How can a small protein grip a surface where oily side chains lie among charged ones? Burying the oily groups is favorable, but a charge that loses its water needs a partner in return. The smooth muscle myosin catalytic light chain of chordates poses this problem to a 92-residue, three-helix minibinder. No experiment stands behind the structures or binding outcomes here; all are predictions.

Target sequence: ADFSDDRITECQEAFELFDRSAEGKVFLGQVGDILRALGQNPTNGDVTKVLGNPPKEELATKQVSFSEFLPMLAQIERQTEHGSYEDFVEGLRVFDKENNGKIMGAELRHVLSTLGEKMSEEEVEESLLQGQQDPNGCIHYEEFSKYLLEG

Starting binder: SEKKVAELMDQLAAKMKELSKAQDKLEAKATKEVYKELKSLYAEIYLIILKLYKEAESKIMKRFAKNKMKQIVRELFENGIDEFEQAEKENN

The two are predicted to dock like this:
């Protein structure tokens, strides 16, 4: 499909965020992240297919230009639905021990602090919670997900 | 801040490399220690992406953070971490 001039400009801008050398090329392994910056939510399998099933070693060594990238984006746009808030909610459900739609803020703080080992509970509170706890100290993670995903 | 966003992107890239190595270990041999390593890495990556989302001012970077989070969540399930956690609870 043909891209509008505005869309091409947006694609160029996203590509440039990952083109650290400014040589007009990105590594094969960066393509998936550029697609995500452009609103796509491909699986790793989707990305691997559009890249031509390259060996893992080529992800860090082989490069693609912007002109080579655009057809990959077009292919993904035809095949991939955008992700949803439900996917983000599903991830937080891993921590919902009681399966009731809530995570105790203290539990989430503890889990993230323990799993990370290098992060203090203060860093977790500042980065994640920002006053999102209800009067009982619970985080309603569907609303929390909405808060995080809405800009 | 643009400088803070760049720092977070570097941190994310470094942690994604660690995650890839841990995933290779899981494919070679699924041990309790490898699952714990994966959990720790996913928690660190999750936090970096949330900070990135908060710090990003551009629409493109915020969109990247949202969709990167969805990828990470999907991979957490695909690696069986939720199933491993459940099995640990039932065996305790």
């Amino acid at each position: 499909a043909d891209f509008s001039d505005d869309r091409i400009t947006e694609c160029q801008e996203a590509f440039e965020l990952f083109d650290r050398s400014a040589e007009g090329k990105v590594f094969l392994g960066q393509v998936g992240d550029i697609l995500r910056a452009l609103g796509q939510n491909p699986t790793n399998g989707d990305v691997t297919k559009v890249l031509g099933n390259p060996p893992k070693e080529e992800l860090a060594t082989k490069q693609v230009s912007f002109s080579e990238f655009l057809p990959m984006l077009a292919q993904i746009e035809r095949q991939t639905e955008h992700g949803s808030y439900e996917d983000f909610v599903e991830g937080l459900r891993v921590f919902d021990k009681e399966n009731n739609g809530k995570i105790m803020g203290a539990e989430l703080r503890h889990v993230l602090s323990t799993l990370g080992e290098k992060m203090s509970e203060e860093e977790v509170e500042e980065s994640l919670l920002q006053g999102q706890q209800d009067p009982n100290g619970c985080i309603h993670y569907e609303e929390f997900s909405k808060y995080l995903l809405e800009g | 801040s643009e400088k803070k966003v760049a720092e977070l992107m570097d941190q994310l890239a470094a942690k994604m490399k660690e995650l890839s190595k841990a995933q290779d270990k899981l494919e070679a041999k699924a041990t309790k220690e490898v699952y714990k390593e994966l959990k720790s890495l996913y928690a660190e990556i999750y936090l970096i992406i949330l900070k990135l989302y908060k710090e990003a001012e551009s629409k493109i970077m915020k969109r990247f953070a949202k969709n990167k989070m969805k990828q990470i969540v999907r991979e957490l399930f695909e690696n069986g971490i939720d199933e491993f956690e459940q099995a640990e609870k039932e065996n305790n």

Each mutant is made from, and compared with, the best design so far, called the template. Edits always refer to binder residues.

## Position 53

Tyr53, in the binder's second helix, only grazes target Leu148, Leu149 and Gly151. Does Tyr53→Phe give better affinity than the template has?

No, predicted affinity is about equal, and the template stays. Phe53 makes no lasting contact, though binder Val73 now meets target Phe88. The tyrosine's hydroxyl appears to contribute little.

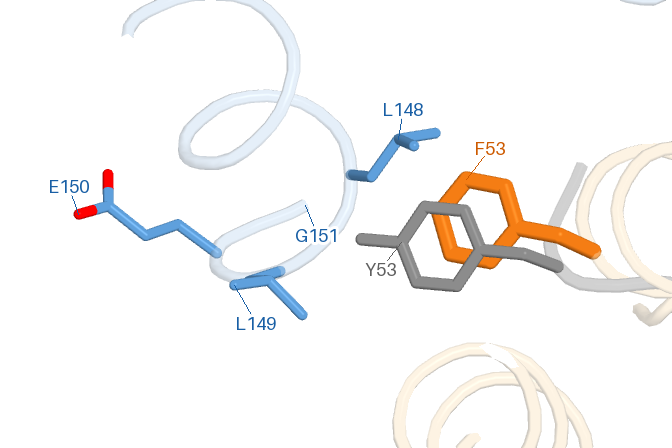
Tyr53→Phe near target Leu148, Leu149 and Gly151, with the old side chain gray, the new one orange and target residues blue. Throughout, dashed lines are the polar contacts of just the one model drawn; the discussion ignores those that don't recur across predictions.

## Position 77

Phe77, in the third helix, rests against target Val94. Does Phe77→Leu leave binding intact?

Yes, and it improves predicted binding, so this mutant becomes the template. Leu77 lies against target Asp87, Glu90 and Gly91. Elsewhere, binder Leu47 reaches target Leu112, Lys51 reaches Met119, and Lys66 reaches Leu148. A smaller, still hydrophobic side chain may let the helices settle closer to the target.

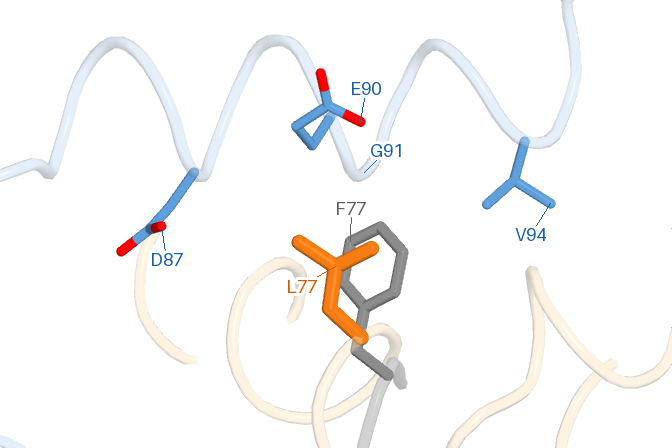
Phe77→Leu beside target Asp87, Glu90, Gly91 and Val94.

## Positions 53, 60 and 77

Tyr53 now touches target Gln130, Ile60 nestles among target Glu13, Ala14, Leu17 and Ala37, and Leu77 has the contacts just described. Do Tyr53→Met, Ile60→Leu and Leu77→Gly improve binding, or are they a liability?

They are a large predicted liability and are dropped. The mutant has no reliable placement on the target. Glycine removes a packing side chain and tends to destabilize helices, making it a plausible cause, but the three effects cannot be separated.

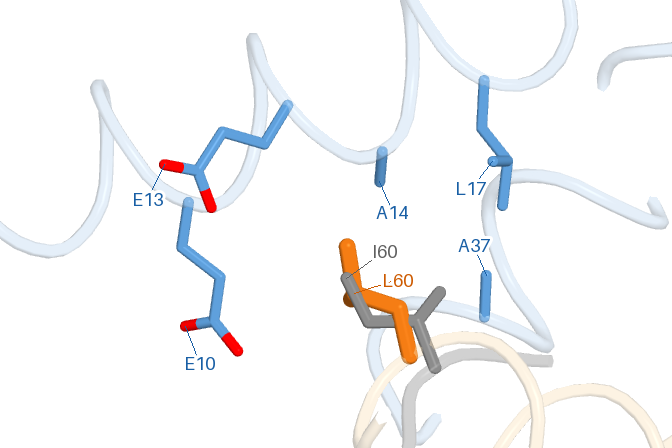
Ile60→Leu among target Glu13, Ala14, Leu17 and Ala37.

## Position 20

Ser20, in the first helix, hydrogen-bonds to target Lys56. What happens to affinity when Ser20→Asp is introduced?

Predicted affinity holds steady, and the template is unchanged. Although aspartate could pair with lysine, Asp20 finds no steady partner, and binder Tyr46 loses contact with target Leu112. The serine's hydrogen bond seems dispensable.

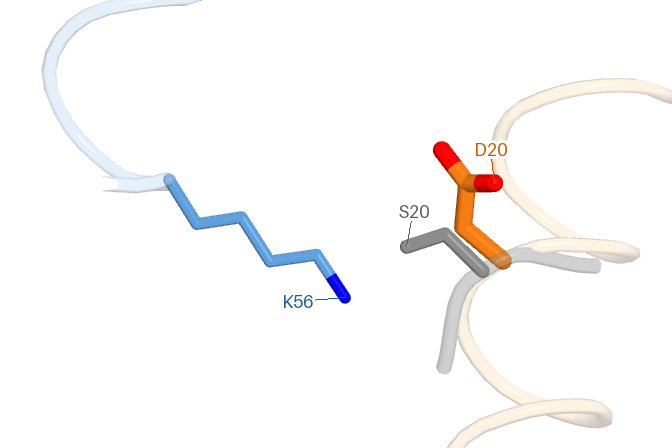
Ser20→Asp near target Lys56.

## Positions 53 and 66

Tyr53 touches target Gln130, while Lys66, in the third helix, leans on target Leu148 and hydrogen-bonds to its backbone. Do Tyr53→Leu and Lys66→Arg give better affinity?

No, computed affinity is about the same, and neither is kept. Leu53 brushes target Leu148, and Arg66 lies against target Gly151. Binder Ala43 and Tyr46 trade target Leu115 and Leu112 for Phe95 and Leu92, and binder Leu50 gains target Phe144. These hydrophobic exchanges may roughly cancel.

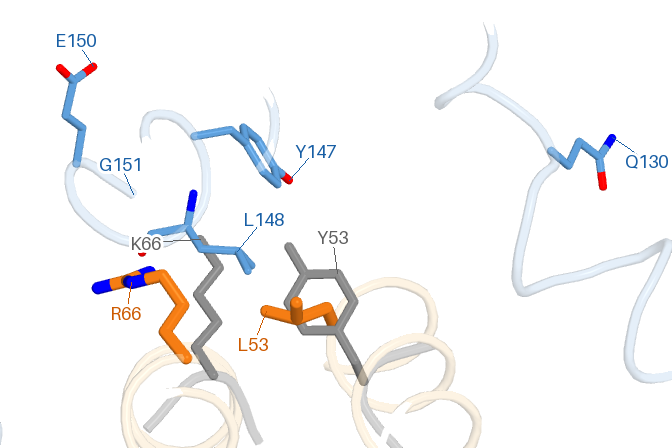
Lys66→Arg and Tyr53→Leu with target Gln130, Leu148 and Gly151.

## Position 70

Lys70, in the third helix, lies against target Asn41 and Leu149. Does Lys70→Asp leave binding intact?

No, it severely impairs predicted binding and is discarded. No convincing bound arrangement emerges. Aspartate lacks lysine's long hydrocarbon stem and brings a negative charge near target Asp87, so lost packing and repulsion could both contribute.

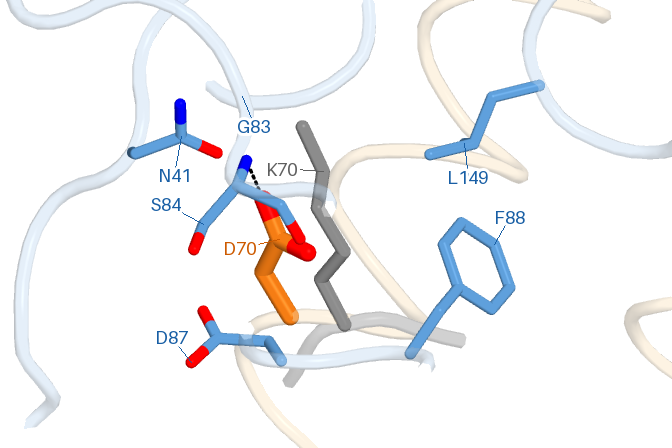
Lys70→Asp near target Asn41, Asp87 and Leu149.

## Positions 9, 44 and 63

Met9, in the first helix, touches target Phe18, and Glu44, in the second, sits near the like-charged target Glu117. Third-helix Arg63, though close to target Arg7, forms a salt bridge with Glu10, hydrogen-bonds to the Ala37 backbone and rests on Leu38 and Gly39. Do Met9→Leu, Glu44→Leu and Arg63→His help or hurt?

They are a liability in the prediction, so the template stands. The mutant's position on the target is uncertain. Losing arginine's polar links may outweigh any relief from repulsion, although this combination cannot assign blame.

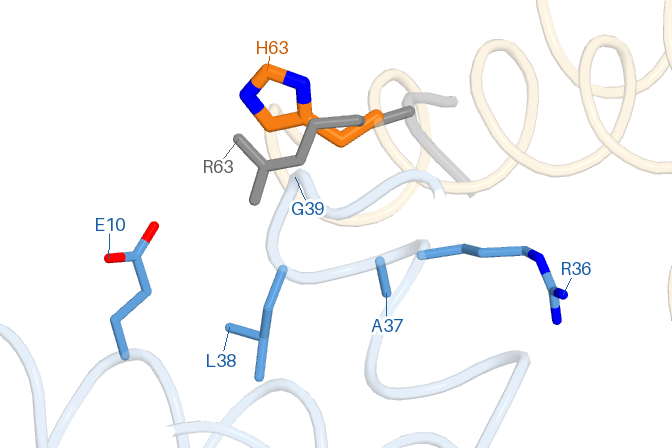
Arg63→His near target Glu10, Ala37, Leu38 and Gly39.

## Positions 51 and 75

Lys51, in the second helix, touches target Met119, and Glu75, in the third, hydrogen-bonds to target Asn44. What happens to affinity with Lys51→Arg and Glu75→Pro?

Predicted affinity falls, and both are left behind. The complex cannot be modelled with confidence. Proline is the likelier cause, since it cannot replace glutamate's side-chain hydrogen bond and interrupts the helix's own, but neither edit is tested alone.

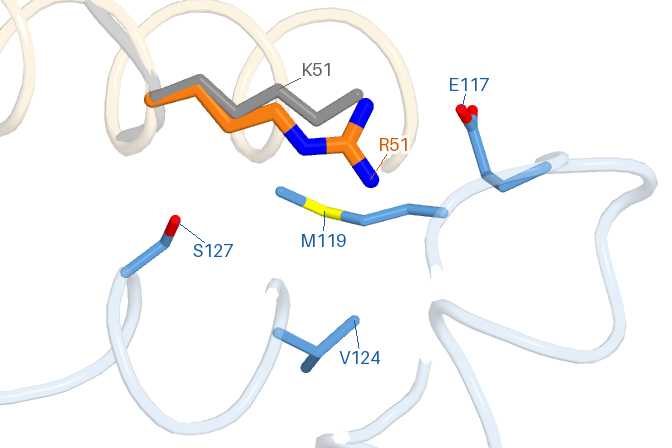
Lys51→Arg near target Glu117 and Met119, with the mutant laid onto the template's pose.

## Positions 58 and 70

Ser58, in a binder loop, has no regular target partner, while Lys70 touches target Asn41 and Leu149. Do Ser58→Lys and Lys70→Arg give better affinity?

No, modelled affinity is about equal, and the template remains. Lys58 skims target Glu13 and Leu17. Arg70 keeps target Asn41, which binder Asn67 also reaches, but the second helix loses contacts with target Leu112, Leu115 and Leu128. Arginine probably succeeds lysine more easily than aspartate does because it is also long and positive.

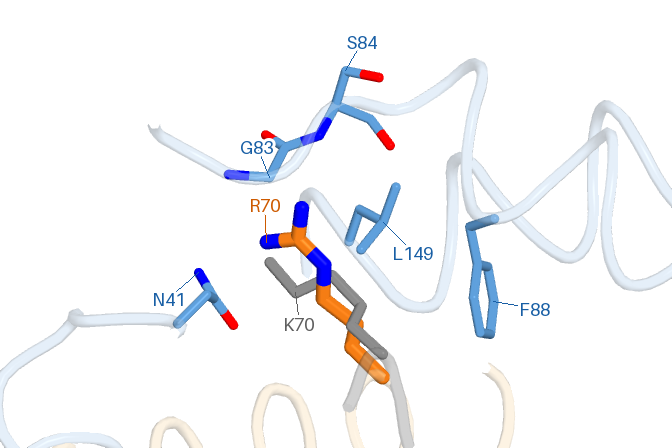
Lys70→Arg beside target Asn41 and Leu149.

## Positions 20 and 46

Ser20 hydrogen-bonds to target Lys56, and Tyr46, in the second helix, sits against target Leu112. Do Ser20→Arg and Tyr46→Arg leave binding intact?

Yes, and predicted binding improves greatly; both enter the template. Binder Arg20 has no steady contact, whereas Arg46 hydrogen-bonds to the backbone of target Leu112 and lies along Met119. The whole binder shifts: Lys39, Ala43 and Leu50 now meet target Leu115, Gly116 and Glu123, respectively, while earlier packing by Ala43, Leu47 and Leu50 is lost. Arginine's greasy stem and polar tip plausibly suit this mix of side chains and exposed backbone, though neither edit is isolated.

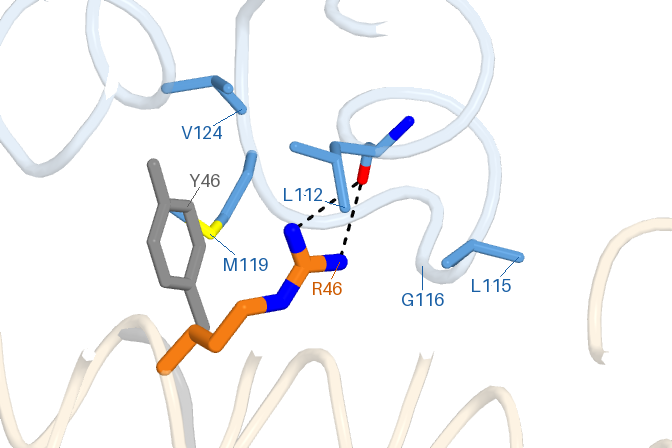
Tyr46→Arg beside target Leu112, Gly116 and Met119, with the old binder laid onto the new pose.

## Positions 63 and 74

Arg63 still bridges to target Glu10 and bonds to the Ala37 backbone. Arg74, further along the third helix, hydrogen-bonds to target Asn41 and the backbones of Pro42 and Leu148, and touches Phe88, Leu148 and Leu149. Are Arg63→Asp and Arg74→Glu an improvement or a liability?

They are a major predicted liability and are not adopted. No dependable binding mode is found. Carboxylates cannot donate hydrogen bonds to backbone carbonyls, and Asp63 would face the acidic target Glu10, so either reversal could be damaging.

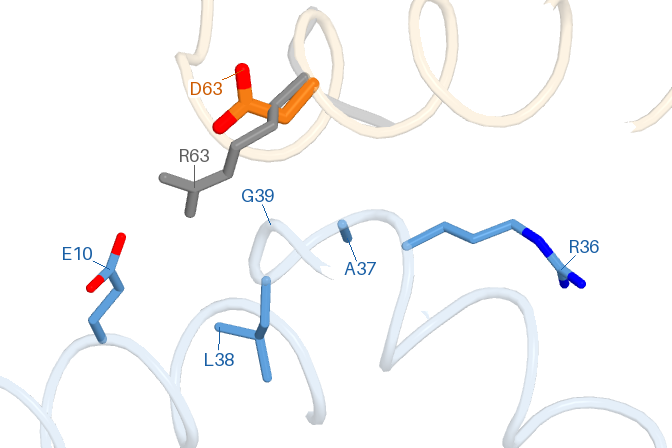
Arg63→Asp near target Glu10 and Ala37, with the mutant laid onto the template's pose.

## Position 63

Arg63 links target Glu10 with the stretch from Ala37 to Gly39. What happens to affinity when Arg63→His is introduced alone?

Computed affinity falls, so arginine stays. His63 merely touches target Ala37, and the salt bridge and backbone hydrogen bond are gone. Binder Asn67 gains a bond to the target's Gln40 backbone and contact with Asn41, apparently too little to compensate. Histidine is probably too short and too weakly charged here, which may also help explain the earlier mutant containing it.

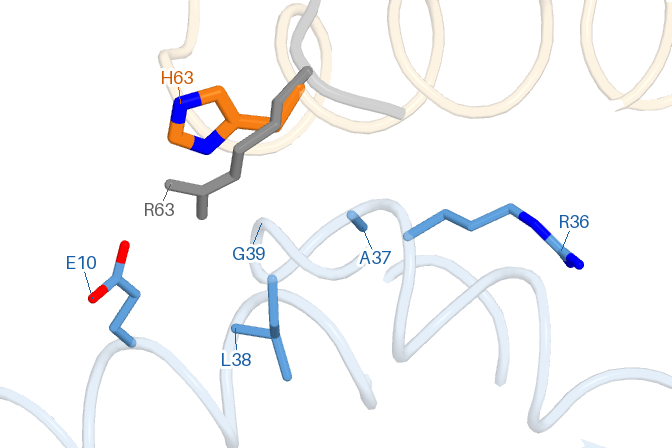
Arg63→His beside target Glu10, Ala37, Leu38 and Gly39.

## Positions 69, 80 and 87

In the third helix, Met69 grazes target Ser127, while Gly80 and Ala87 make no lasting contact. Do Met69→Gln, Gly80→Leu and Ala87→Glu give better affinity?

Yes, predicted affinity is better, and all three are carried forward. Gln69 still only grazes Ser127 and Glu87 stays clear of the target, but Leu80 meets target Leu115. Binder Leu76, Ile81 and Phe84 also gain target Leu112, Leu92 and Val94, respectively. Leucine may both extend the hydrophobic face and steady the helix, although the gain belongs to the set.

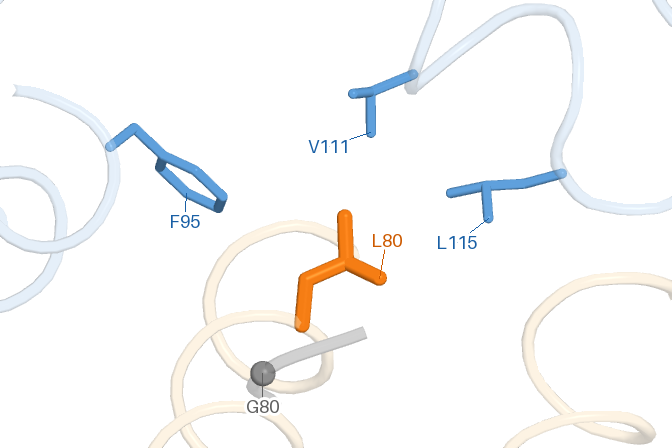
Gly80→Leu near target Phe95, Val111 and Leu115.

## Position 73

Val73, in the third helix, rests on target Leu128. Does Val73→Thr leave binding intact?

Yes, predicted binding is essentially untouched, and the template keeps valine. Thr73 retains target Leu128 and adds Leu148. Binder Leu77 reaches target Phe144, while Arg46 loses its backbone hydrogen bond. Threonine's valine-like shape probably preserves the fit.

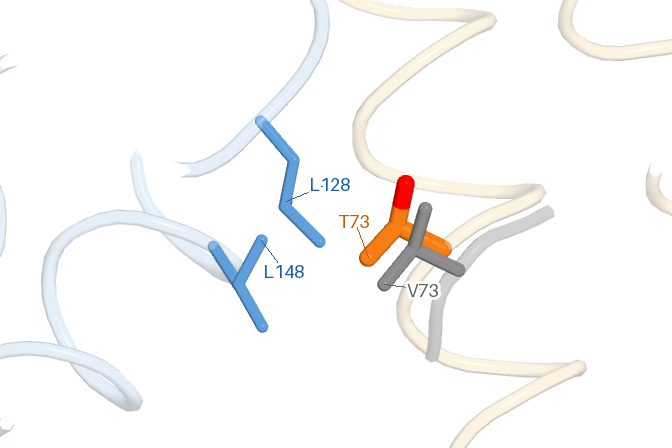
Val73→Thr beside target Leu128 and Leu148.

## Positions 24 and 64

Asp24, in the first helix, forms a salt bridge with target Lys56. Phe64, in the third, sits among target Phe18, Asp33 and Ala37. Do Asp24→Glu and Phe64→Tyr help or hinder?

Neither; the pair is predicted to be neutral and is not kept. Glu24 scarcely reaches Lys56, while Tyr64 preserves the ring's packing and hydrogen-bonds to Asp33. One polar link may offset the other, or both may matter little.

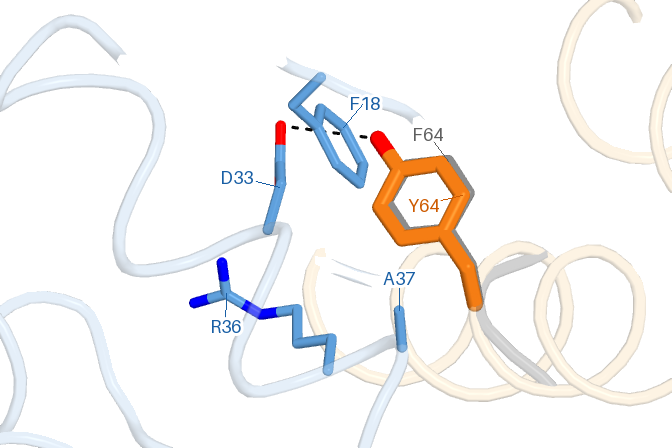
Phe64→Tyr among target Phe18, Asp33 and Ala37.

## Positions 68, 71 and 81

Along the third helix, Lys68 forms a salt bridge with target Asp33 near Arg36, Gln71 hydrogen-bonds to target Arg36 and Asn44, and Ile81 contacts target Gly91, Leu92 and Phe95. What happens to affinity with Lys68→Asn, Gln71→Trp and Ile81→Ser?

Predicted affinity falls sharply, and the template is retained. Asn68 loses the salt bridge. Trp71 touches both former partners but hydrogen-bonds only to Asn44, and Ser81 keeps only Gly91. Binder Arg74 gains contact with target Phe88, but the combined polar and hydrophobic losses probably dominate.

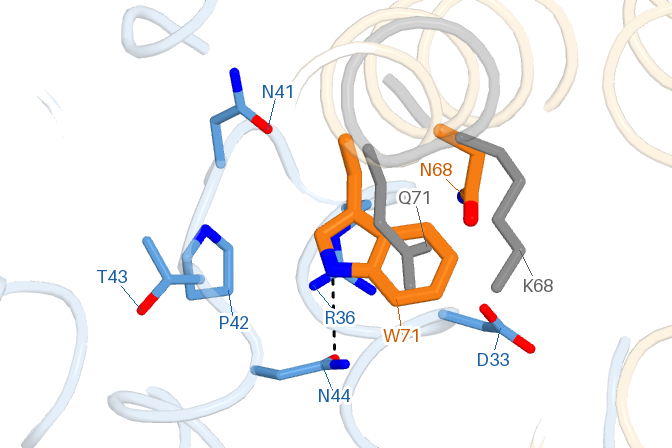
Gln71→Trp and Lys68→Asn near target Asp33, Arg36 and Asn44.

## Position 47

Leu47, in the second helix, lies against target Met119 and Glu123. Does Leu47→Met give better affinity?

No, expected affinity is about equal, so leucine stays. Met47 touches target Glu117 instead, and binder Glu44 loses contact with target Lys118. This spot seems to accept either nonpolar side chain.

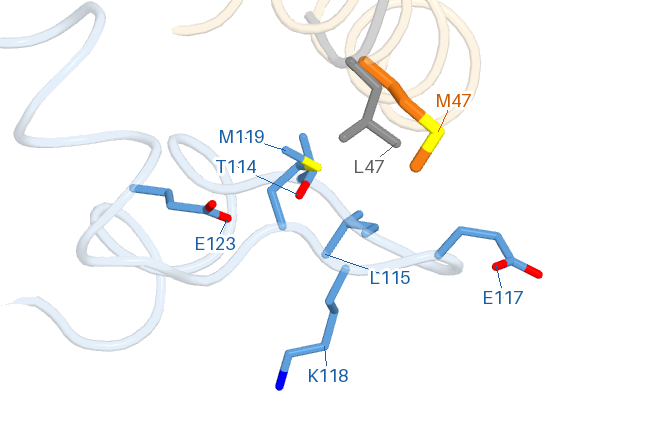
Leu47→Met near target Glu117, Met119 and Glu123.

## What does this target want from a binder?

The best design carries Ser20→Arg, Tyr46→Arg, Met69→Gln, Phe77→Leu, Gly80→Leu and Ala87→Glu. Its interface is modelled with confidence, and its predicted binding is far better than the starting binder's.

Final binder: SEKKVAELMDQLAAKMKELRKAQDKLEAKATKEVYKELKSLYAEIRLIILKLYKEAESKIMKRFAKNKQKQIVRELLENLIDEFEQEEKENN

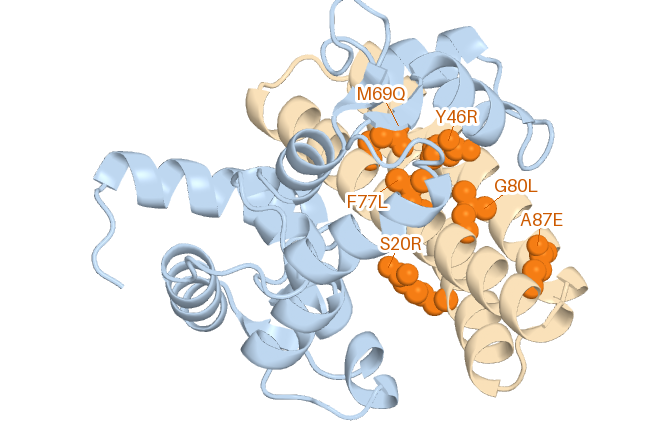
The whole final complex, with the target pale blue, the binder pale orange and side chains that differ from the start as orange spheres.

The predictions favor a third helix that pairs polar anchors with hydrophobic packing. Binder position 63 prefers arginine, reaching target Glu10 and the Ala37 backbone, and position 70 suits a long, positive side chain. Binder Lys68, Gln71, Arg74 and Glu75 supply further polar links around target Asp33, Arg36, Asn41 and Asn44, though they are changed only in combinations.

The favored design places binder Ile60 and an aromatic residue at 64 against the target's Leu17 and Phe18 region. Binder Leu76, Leu77, Leu80, Ile81 and Phe84 cover the patch formed by target Phe88, Leu92, Val94, Phe95, Leu112 and Leu115, with leucine preferred to phenylalanine at 77. In the second helix, Arg46 accompanies the largest predicted gain, while positions 47 and 53 tolerate the conservative swaps in the neutral mutants.

The predictions argue most directly against histidine at binder position 63 and aspartate at 70. With less certainty about individual edits, they also disfavor acids at 63 and 74, proline or glycine in the third helix's binding face, and combinations that give up its salt bridges and hydrophobic bulk.